# Editing a minibinder against a STAS domain-containing protein from Thiocapsa

Target sequence: MFASRQILNLELEEVDELAIIRLPDSQLTRLERDGFKTEMINIIGRGYRFFILDLSAVRFIDISALGAILSLLNTIGPNGRMVVCGLNHLLEDVFRLTNLNRVIEIQPDLAHARQALQAD

Starting binder sequence: DEEDAEFLEDIIELMDEVLETLIKQKGLNDEQKEKLVKLFKKFKKEAKKIARKNPGENEEELFELLNEFIDAFLDIVSQ

Folding the sequences together gives this model.
């Protein structure tokens, strides 16, 4: 019997070529990973160039989910750009301790993420 | 036991994802790609060693190893 927890209902806000995606759940782990990737691949396929992944509701993330987030850079491709924002103190430490903050673009909140994408 | 194996597998899979994703995006030459594959193999072996040495108590060490992997990886791509 499988006990997979895969129902995410990502909240999508569209502004021209920008997709703002907010995760409504407090956790993103191996249990949510496949659903998360499936919903994100669907959104990415709609033709946006810029993506903001808003994790402000998320309190816990595991290594499997970090890999899933990183893999989205490959799916988005070289002509797109993704910014992650809204990390709480503990999640910022996870990104820093793993050094993934040097690979994935991170901003403090949605307002800063929007500004970073407009500067280019 | 199973949790230890899953965590180790997740760490190795993340290192592999770093390798595959960034190689495609950085426009690296063959020599750099060869160095990065060797780096991954070295760190994969070390991750397994850490997991065997400290069953159930290796999460922090594996995070530190991942940190070192990404740092060394970025050093190679920046030349």
């Amino acid at each position: 019997m499988f006990a997979s927890r895969q129902i995410l209902n990502l909240e999508l806000e569209e502004v021209d070529e920008l997709a703002i995606i907010r995760l409504p759940d407090s956790q993103l782990t191996r249990l949510e990973r496949d659903g998360f990737k499936t919903e994100m691949i669907n959104i990415i396929g709609r033709g946006y160039r810029f993506f903001i992944l808003d994790l402000s509701a998320v309190r816990f993330i595991d290594i499997s989910a970090l890999g899933a987030i990183l893999s989205l850079l490959n799916t988005i491709g070289p002509n797109g750009r993704m910014v992650v924002c809204g990390l709480n103190h503990l999640l910022e430490d996870v990104f820093r301790l793993t050094n993934l903050n040097r690979v994935i673009e991170i901003q403090p909140d949605l307002a800063h993420a929007r500004q970073a994408l407009q500067a280019d | 036991d199973e949790e230890d194996a899953e965590f180790l597998e997740d760490i190795i899979e993340l290192m592999d994802e770093v390798l595959e994703t960034l190689i495609k995006q950085k426009g690296l030459n063959d020599e750099q790609k060869e160095k990065l594959v060797k780096l991954f193999k070295k760190f994969k072996k070390e991750a397994k060693k850490i997991a065997r040495k400290n069953p159930g108590e290796n999460e922090e060490e594996l995070f530190e190893l991942l940190n070192e992997f990404i740092d060394a990886f970025l050093d190679i791509v920046s030349q």

Every structure and outcome described here is computed, and none has been measured in the laboratory.

## Round 1: D10E, E17W and Q25E

With D10E, E17W and Q25E in the binder's first helix, predicted affinity falls sharply. Beforehand, D10 forms a salt bridge with target R30, E17 rests on target L70 and S71, and Q25 hydrogen-bonds to the backbone of target L73. The variant cannot be placed reliably, so the damage cannot be traced to one edit. The starting design remains the current lead.

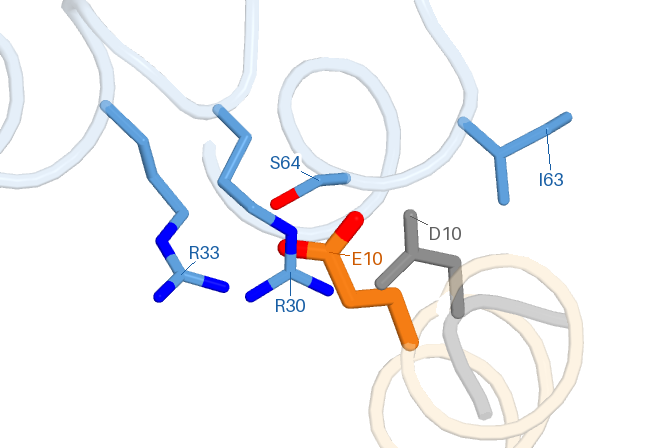
D10E overlaid on the earlier pose, with the old side chain gray, the new one orange, and target R30, R33, I63 and S64 blue. The close-ups each come from a single predicted structure, whose polar contacts are dashed; the discussion ignores those that don't recur across predictions.

## Round 2: I70L and L74I

The third-helix edits I70L and L74I are expected to hurt badly, and neither is kept. In the current lead, I70 lies against target N99 and L100, and L74 against target R102. Both swaps preserve size and hydrophobicity while moving a branch point. Shape therefore seems to matter at one or both sites, although no dependable pose shows how.

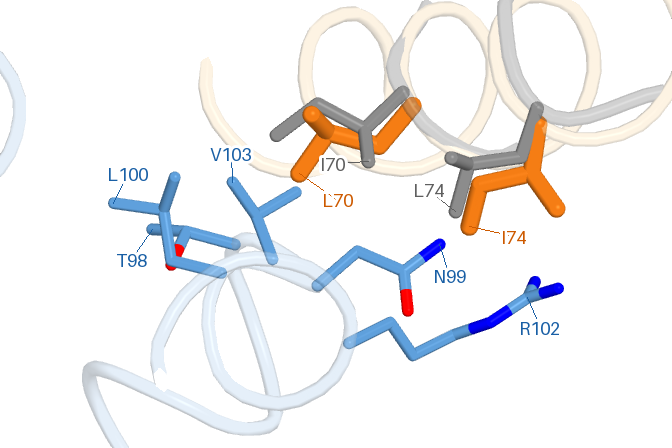
I70L and L74I overlaid on the earlier pose, near target N99, L100 and R102.

## Round 3: E17L, K24F and L74Q

The calculation disfavors E17L, K24F and L74Q, leaving the current lead unchanged. Two charged binder residues facing target L70, S71 and N74 become hydrophobic, while the leucine beside target R102 becomes polar. The resulting binding mode is too uncertain to explain the loss.

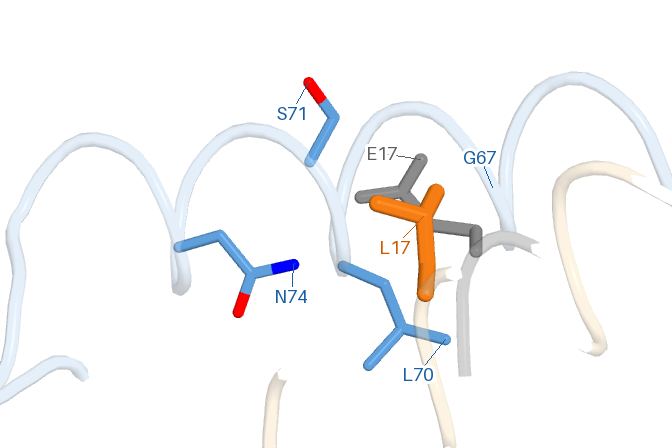
E17L beside target G67, L70, S71 and N74.

## Round 4: D10E, L14T and K24W

A variant carrying D10E, L14T and K24W is predicted to bind far more weakly and is dropped. Binder L14 normally meets a hydrophobic patch of target I63, L66 and L100, which a smaller, polar threonine would probably cover poorly. However, no trustworthy pose emerges, and the edits facing target R30 and N74 may also contribute.

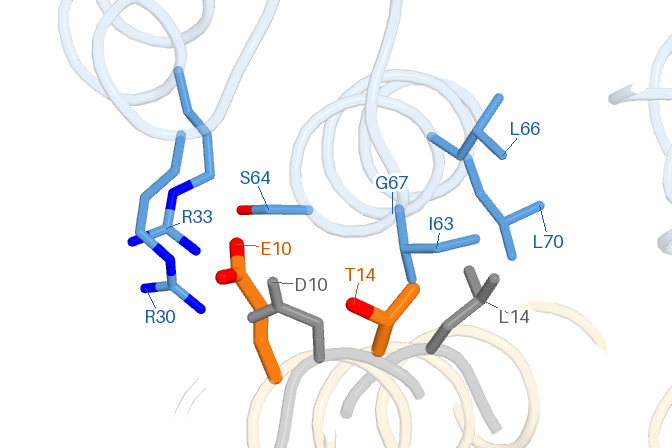
L14T and D10E superimposed on the earlier pose, with target R30, I63, S64 and L66.

## Round 5: E17R, F63H and I70V

Predicted affinity falls steeply with E17R, F63H and I70V, so the starting design stands. The edits reverse a charge near target S71, put a more polar ring beside target I63 and T98, and shorten the side chain against target N99 and L100. Poorer hydrophobic packing is plausible, but the new contacts cannot be resolved.

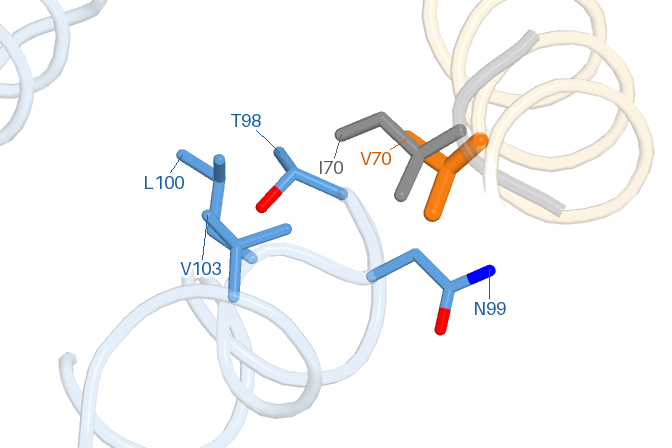
I70V mapped onto the earlier pose, among target T98, N99, L100 and V103.

## Round 6: T21Y

With the single first-helix edit T21Y, predicted affinity rises sharply. Threonine touches only target L73, whereas tyrosine also reaches target V103 and makes a backbone hydrogen bond with target N74. Nearby, binder E17 gains hydrogen bonds to that asparagine, and binder E20 settles against it.

The ring probably helps by spanning two hydrophobic side chains and seating this stretch of helix more closely. This variant becomes the current lead.

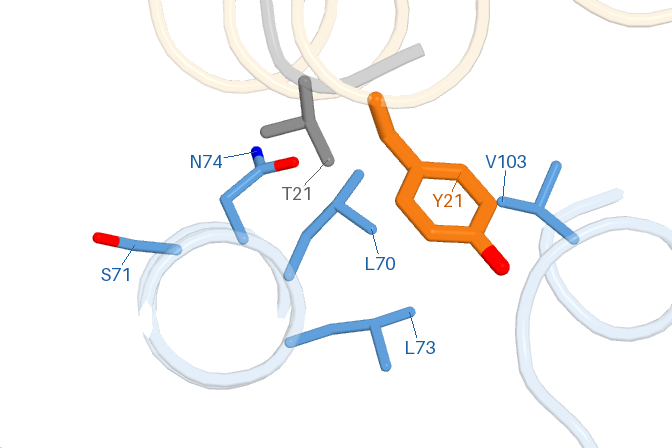
T21Y with target L73, N74 and V103.

## Round 7: E20K

E20K leaves predicted affinity essentially unchanged and is not adopted. The glutamate lies against target N74, while lysine only grazes it. Since the charge reverses and the contact loosens at no clear cost, binder position 20 appears to contribute little.

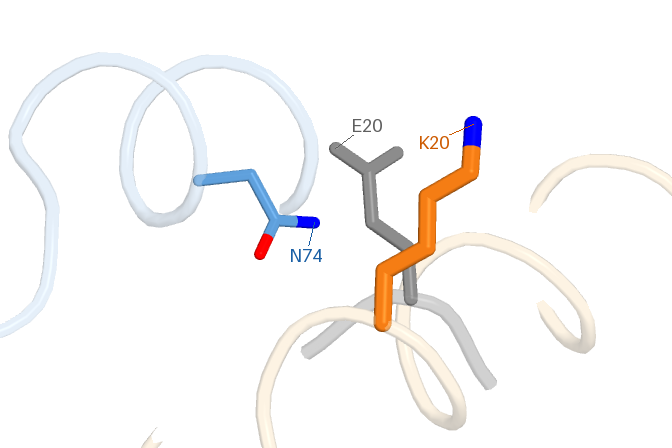
E20K next to target N74.

## Round 8: I12L, E20K and L74V

The combination of I12L, E20K and L74V is predicted to bind more tightly and becomes the current lead. Binder position 12 has no persistent target contact in either form, and K20 again only brushes target N74. V74 keeps leucine's contact with target R102.

Elsewhere, binder L14 reaches target L70, binder N67 adds a hydrogen bond to target N99, and binder D75 forms a salt bridge with target R102. The smaller valine may let the third helix settle closer, but its effect is not isolated.

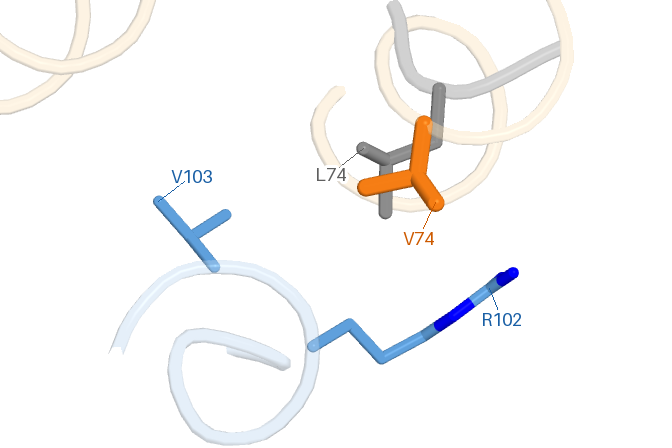
L74V beside target R102 and V103.

## Round 9: E6R and V74F

E6R and V74F are expected to hurt and are set aside. Binder E6 hardly meets target R30, whereas arginine presses against it, bringing positive charges together. F74 reaches target V103 as well as R102, but the N67 hydrogen bond and D75 salt bridge just gained by the binder disappear. Repulsion, a bulky ring or both may outweigh the extra packing.

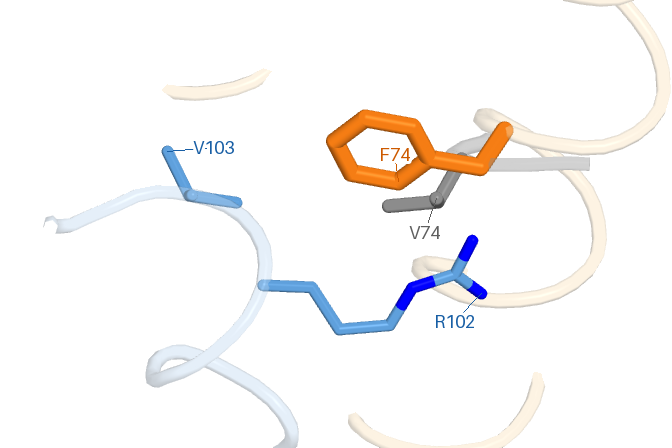
V74F beside target R102 and V103.

## Round 10: Y21W and D75Y

Predicted affinity falls with Y21W and D75Y, and the current lead holds. Tryptophan keeps target L73 and lies along target N74 and G77, but gives up the V103 contact. Y75 loses the salt bridge to target R102 and finds no lasting replacement. Either loss could account for the decline.

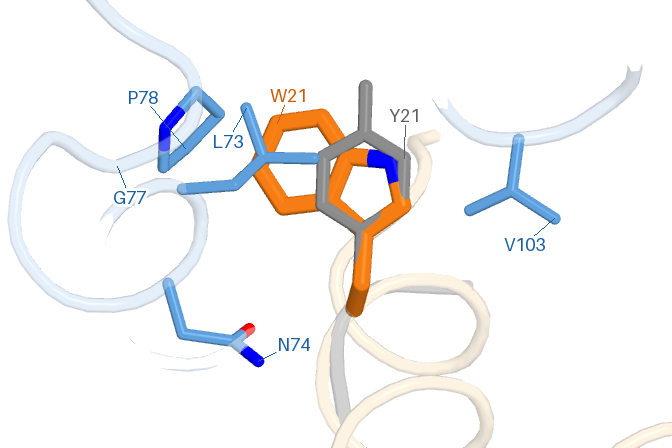
Y21W among target L73, N74, G77 and V103.

## Round 11: E17Q, K35Q and V74I

The calculation is largely indifferent to E17Q, K35Q and V74I, which are not carried forward. Q17 preserves glutamate's packing and its hydrogen bonds to target N74, suggesting that reach and polarity matter more here than charge. Position 35, in the binder's second helix, makes no regular target contact.

I74 still meets target R102, although binder D75 loses its salt bridge, which thus seems dispensable in this setting. The tolerance of isoleucine here also casts suspicion on I70L in round 2.

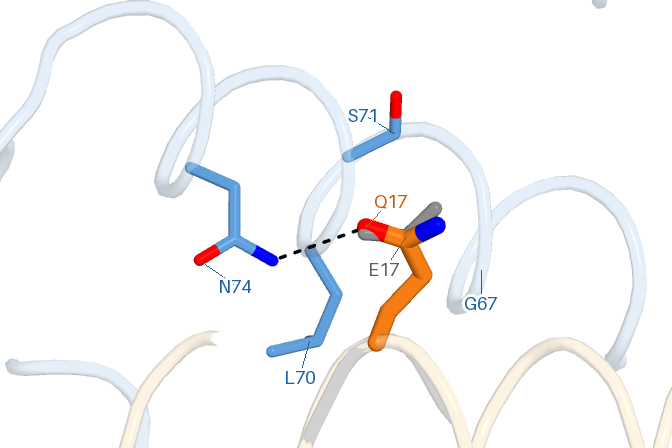
E17Q with target L70, S71 and N74.

## Round 12: L28V and L66I

L28V and L66I are favored by the calculation, and both enter the current lead. Binder loop position 28 has no stable target contact before or after. In the third helix, L66 only skims target I63 and T98, whereas I66 packs against T98, as does its binder neighbor N67. Isoleucine's branch near the backbone may fit this surface better, though an indirect effect of the loop edit remains possible.

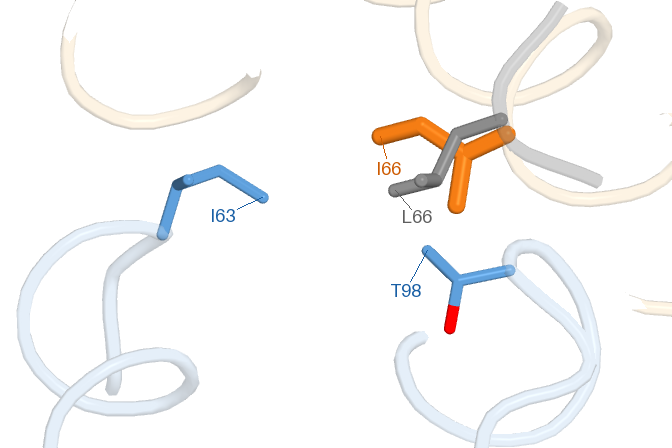
L66I near target I63 and T98.

## Round 13: E17D and Y21F

With E17D and Y21F, the design is predicted to bind much more weakly, and the pair is discarded. F21 retains tyrosine's contacts. The shorter D17 loses target L70 and the side-chain hydrogen bond to target N74, which points to inadequate reach as the likelier cause. Farther away, binder N67 loses its packing against target N99, and binder D75 its salt bridge.

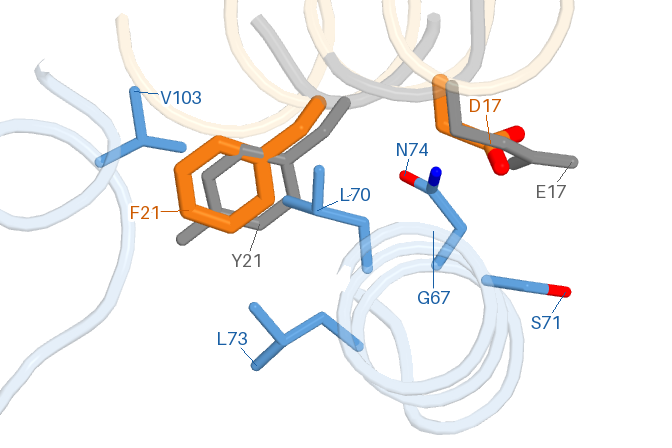
E17D and Y21F with target L70, S71, L73, N74 and V103.

## Round 14: L14T and I70L

The calculation strongly disfavors L14T with I70L, and the current lead stays. Binder L14 ordinarily touches target I63, L66, G67, L70 and L100, and binder I70 shares that L100 contact. The edits may disrupt a common hydrophobic core, but the variant has no reliable pose. Both also appear in earlier steep losses, never alone.

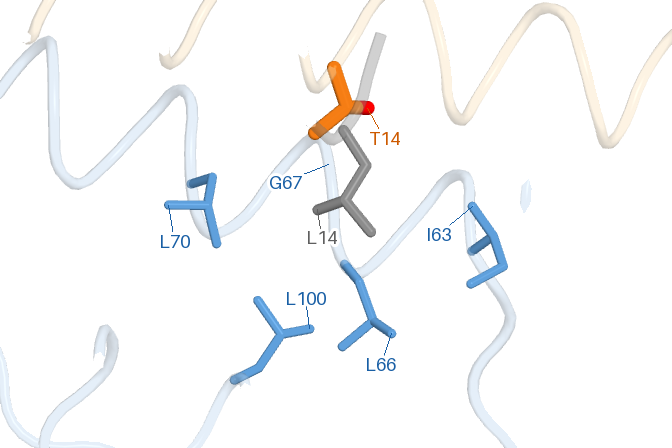
L14T overlaid on the earlier pose, among target I63, L66, G67, L70 and L100.

## Round 15: E6G and L14F

E6G and L14F bring a large fall in predicted affinity and are not retained. In the current lead, E6 forms a salt bridge with target R30, where glycine offers only a backbone hydrogen bond. Glycine may also destabilize the helix.

F14 touches the same residues as leucine, yet binder D10 loses target I63 and binder I70 loses target L100. The larger ring may be wedging the surfaces apart.

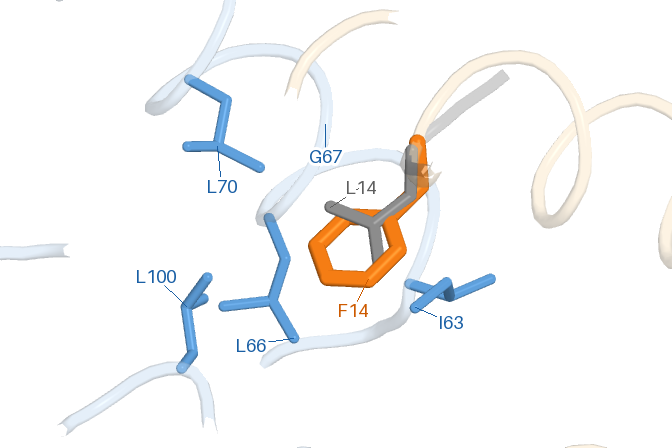
L14F among target I63, L66, G67, L70 and L100.

## Round 16: Y21F and N67Y

Predicted affinity holds about level with Y21F and N67Y, so the current lead is kept. F21 again preserves tyrosine's contacts, suggesting that the hydroxyl is unnecessary and strengthening the case against E17D in round 13.

Y67 keeps the packing on target L97, T98 and N99 and the backbone hydrogen bond to N99, but loses asparagine's other hydrogen bonds. Its broader surface, or a new salt bridge from binder D10 to target R33, may compensate.

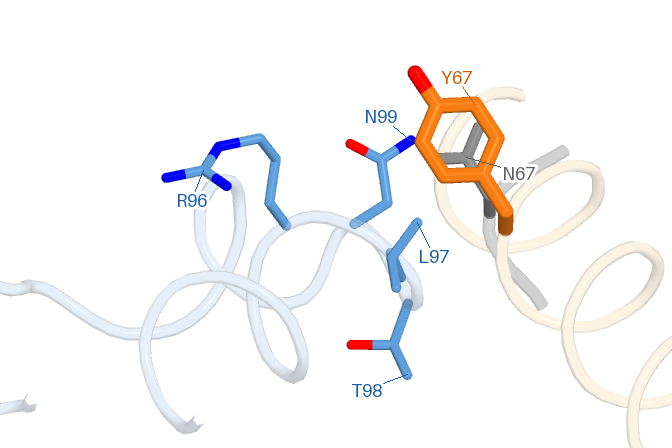
N67Y beside target R96, L97, T98 and N99.

## Round 17: E6D, E17R and V74R

E6D, E17R and V74R are expected to hurt severely and are rejected. They shorten the acid paired with target R30, replace a hydrogen-bonding partner of target N74, and put a positive charge beside target R102. Repulsion and poor fit are reasonable suspects, but there is no credible pose to test them against.

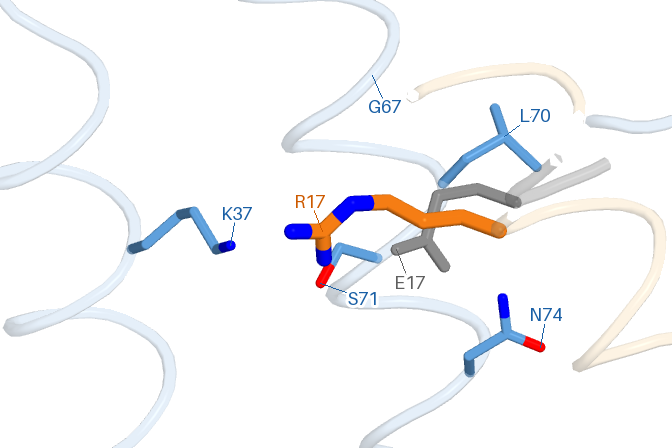
E17R superimposed on the earlier pose, with target K37, L70, S71 and N74.

## The final design

The best design is the one from round 12, carrying I12L, E20K, T21Y, L28V, L66I and L74V. It is predicted to bind far more tightly than the starting design, with a confidently modelled interface.

Final binder sequence: DEEDAEFLEDILELMDEVLKYLIKQKGVNDEQKEKLVKLFKKFKKEAKKIARKNPGENEEELFELINEFIDAFVDIVSQ

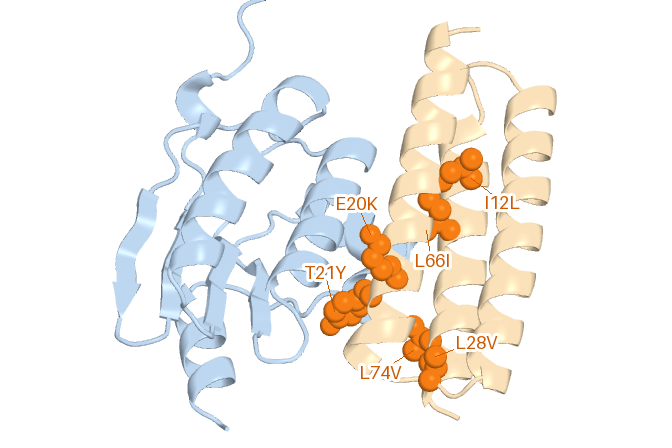
The final complex, with the target pale blue, the binder pale orange, and side chains that differ from the start as orange spheres.

## What this target wants from a binder

The predictions favor a closely fitted hydrophobic center. The clearest gain comes from tyrosine at binder position 21, spanning target L73 and V103, and phenylalanine appears to substitute. Binder L14 covers the patch around target I63, L66 and L70, and joins binder I70 on target L100. Every variant altering either residue fares much worse, though always alongside other edits.

Around that center, the calculation prefers glutamate or glutamine at binder position 17, long enough to lie on target L70 and hydrogen-bond to target N74. Binder I66 against target T98 and binder V74 against target R102 both belong to favored combinations. Binder position 67 covers target L97 to N99 with asparagine or, apparently, tyrosine. At the edges, acids meet arginines: binder E6 and D10 pair with target R30, and binder D71 and the less essential D75 with target R102.

On the evidence of combined edits, the predictions argue against positive charges facing those arginines. They also discourage threonine or phenylalanine at binder position 14, shorter, hydrophobic or basic side chains at 17, tryptophan at 21, and leucine or valine at 70.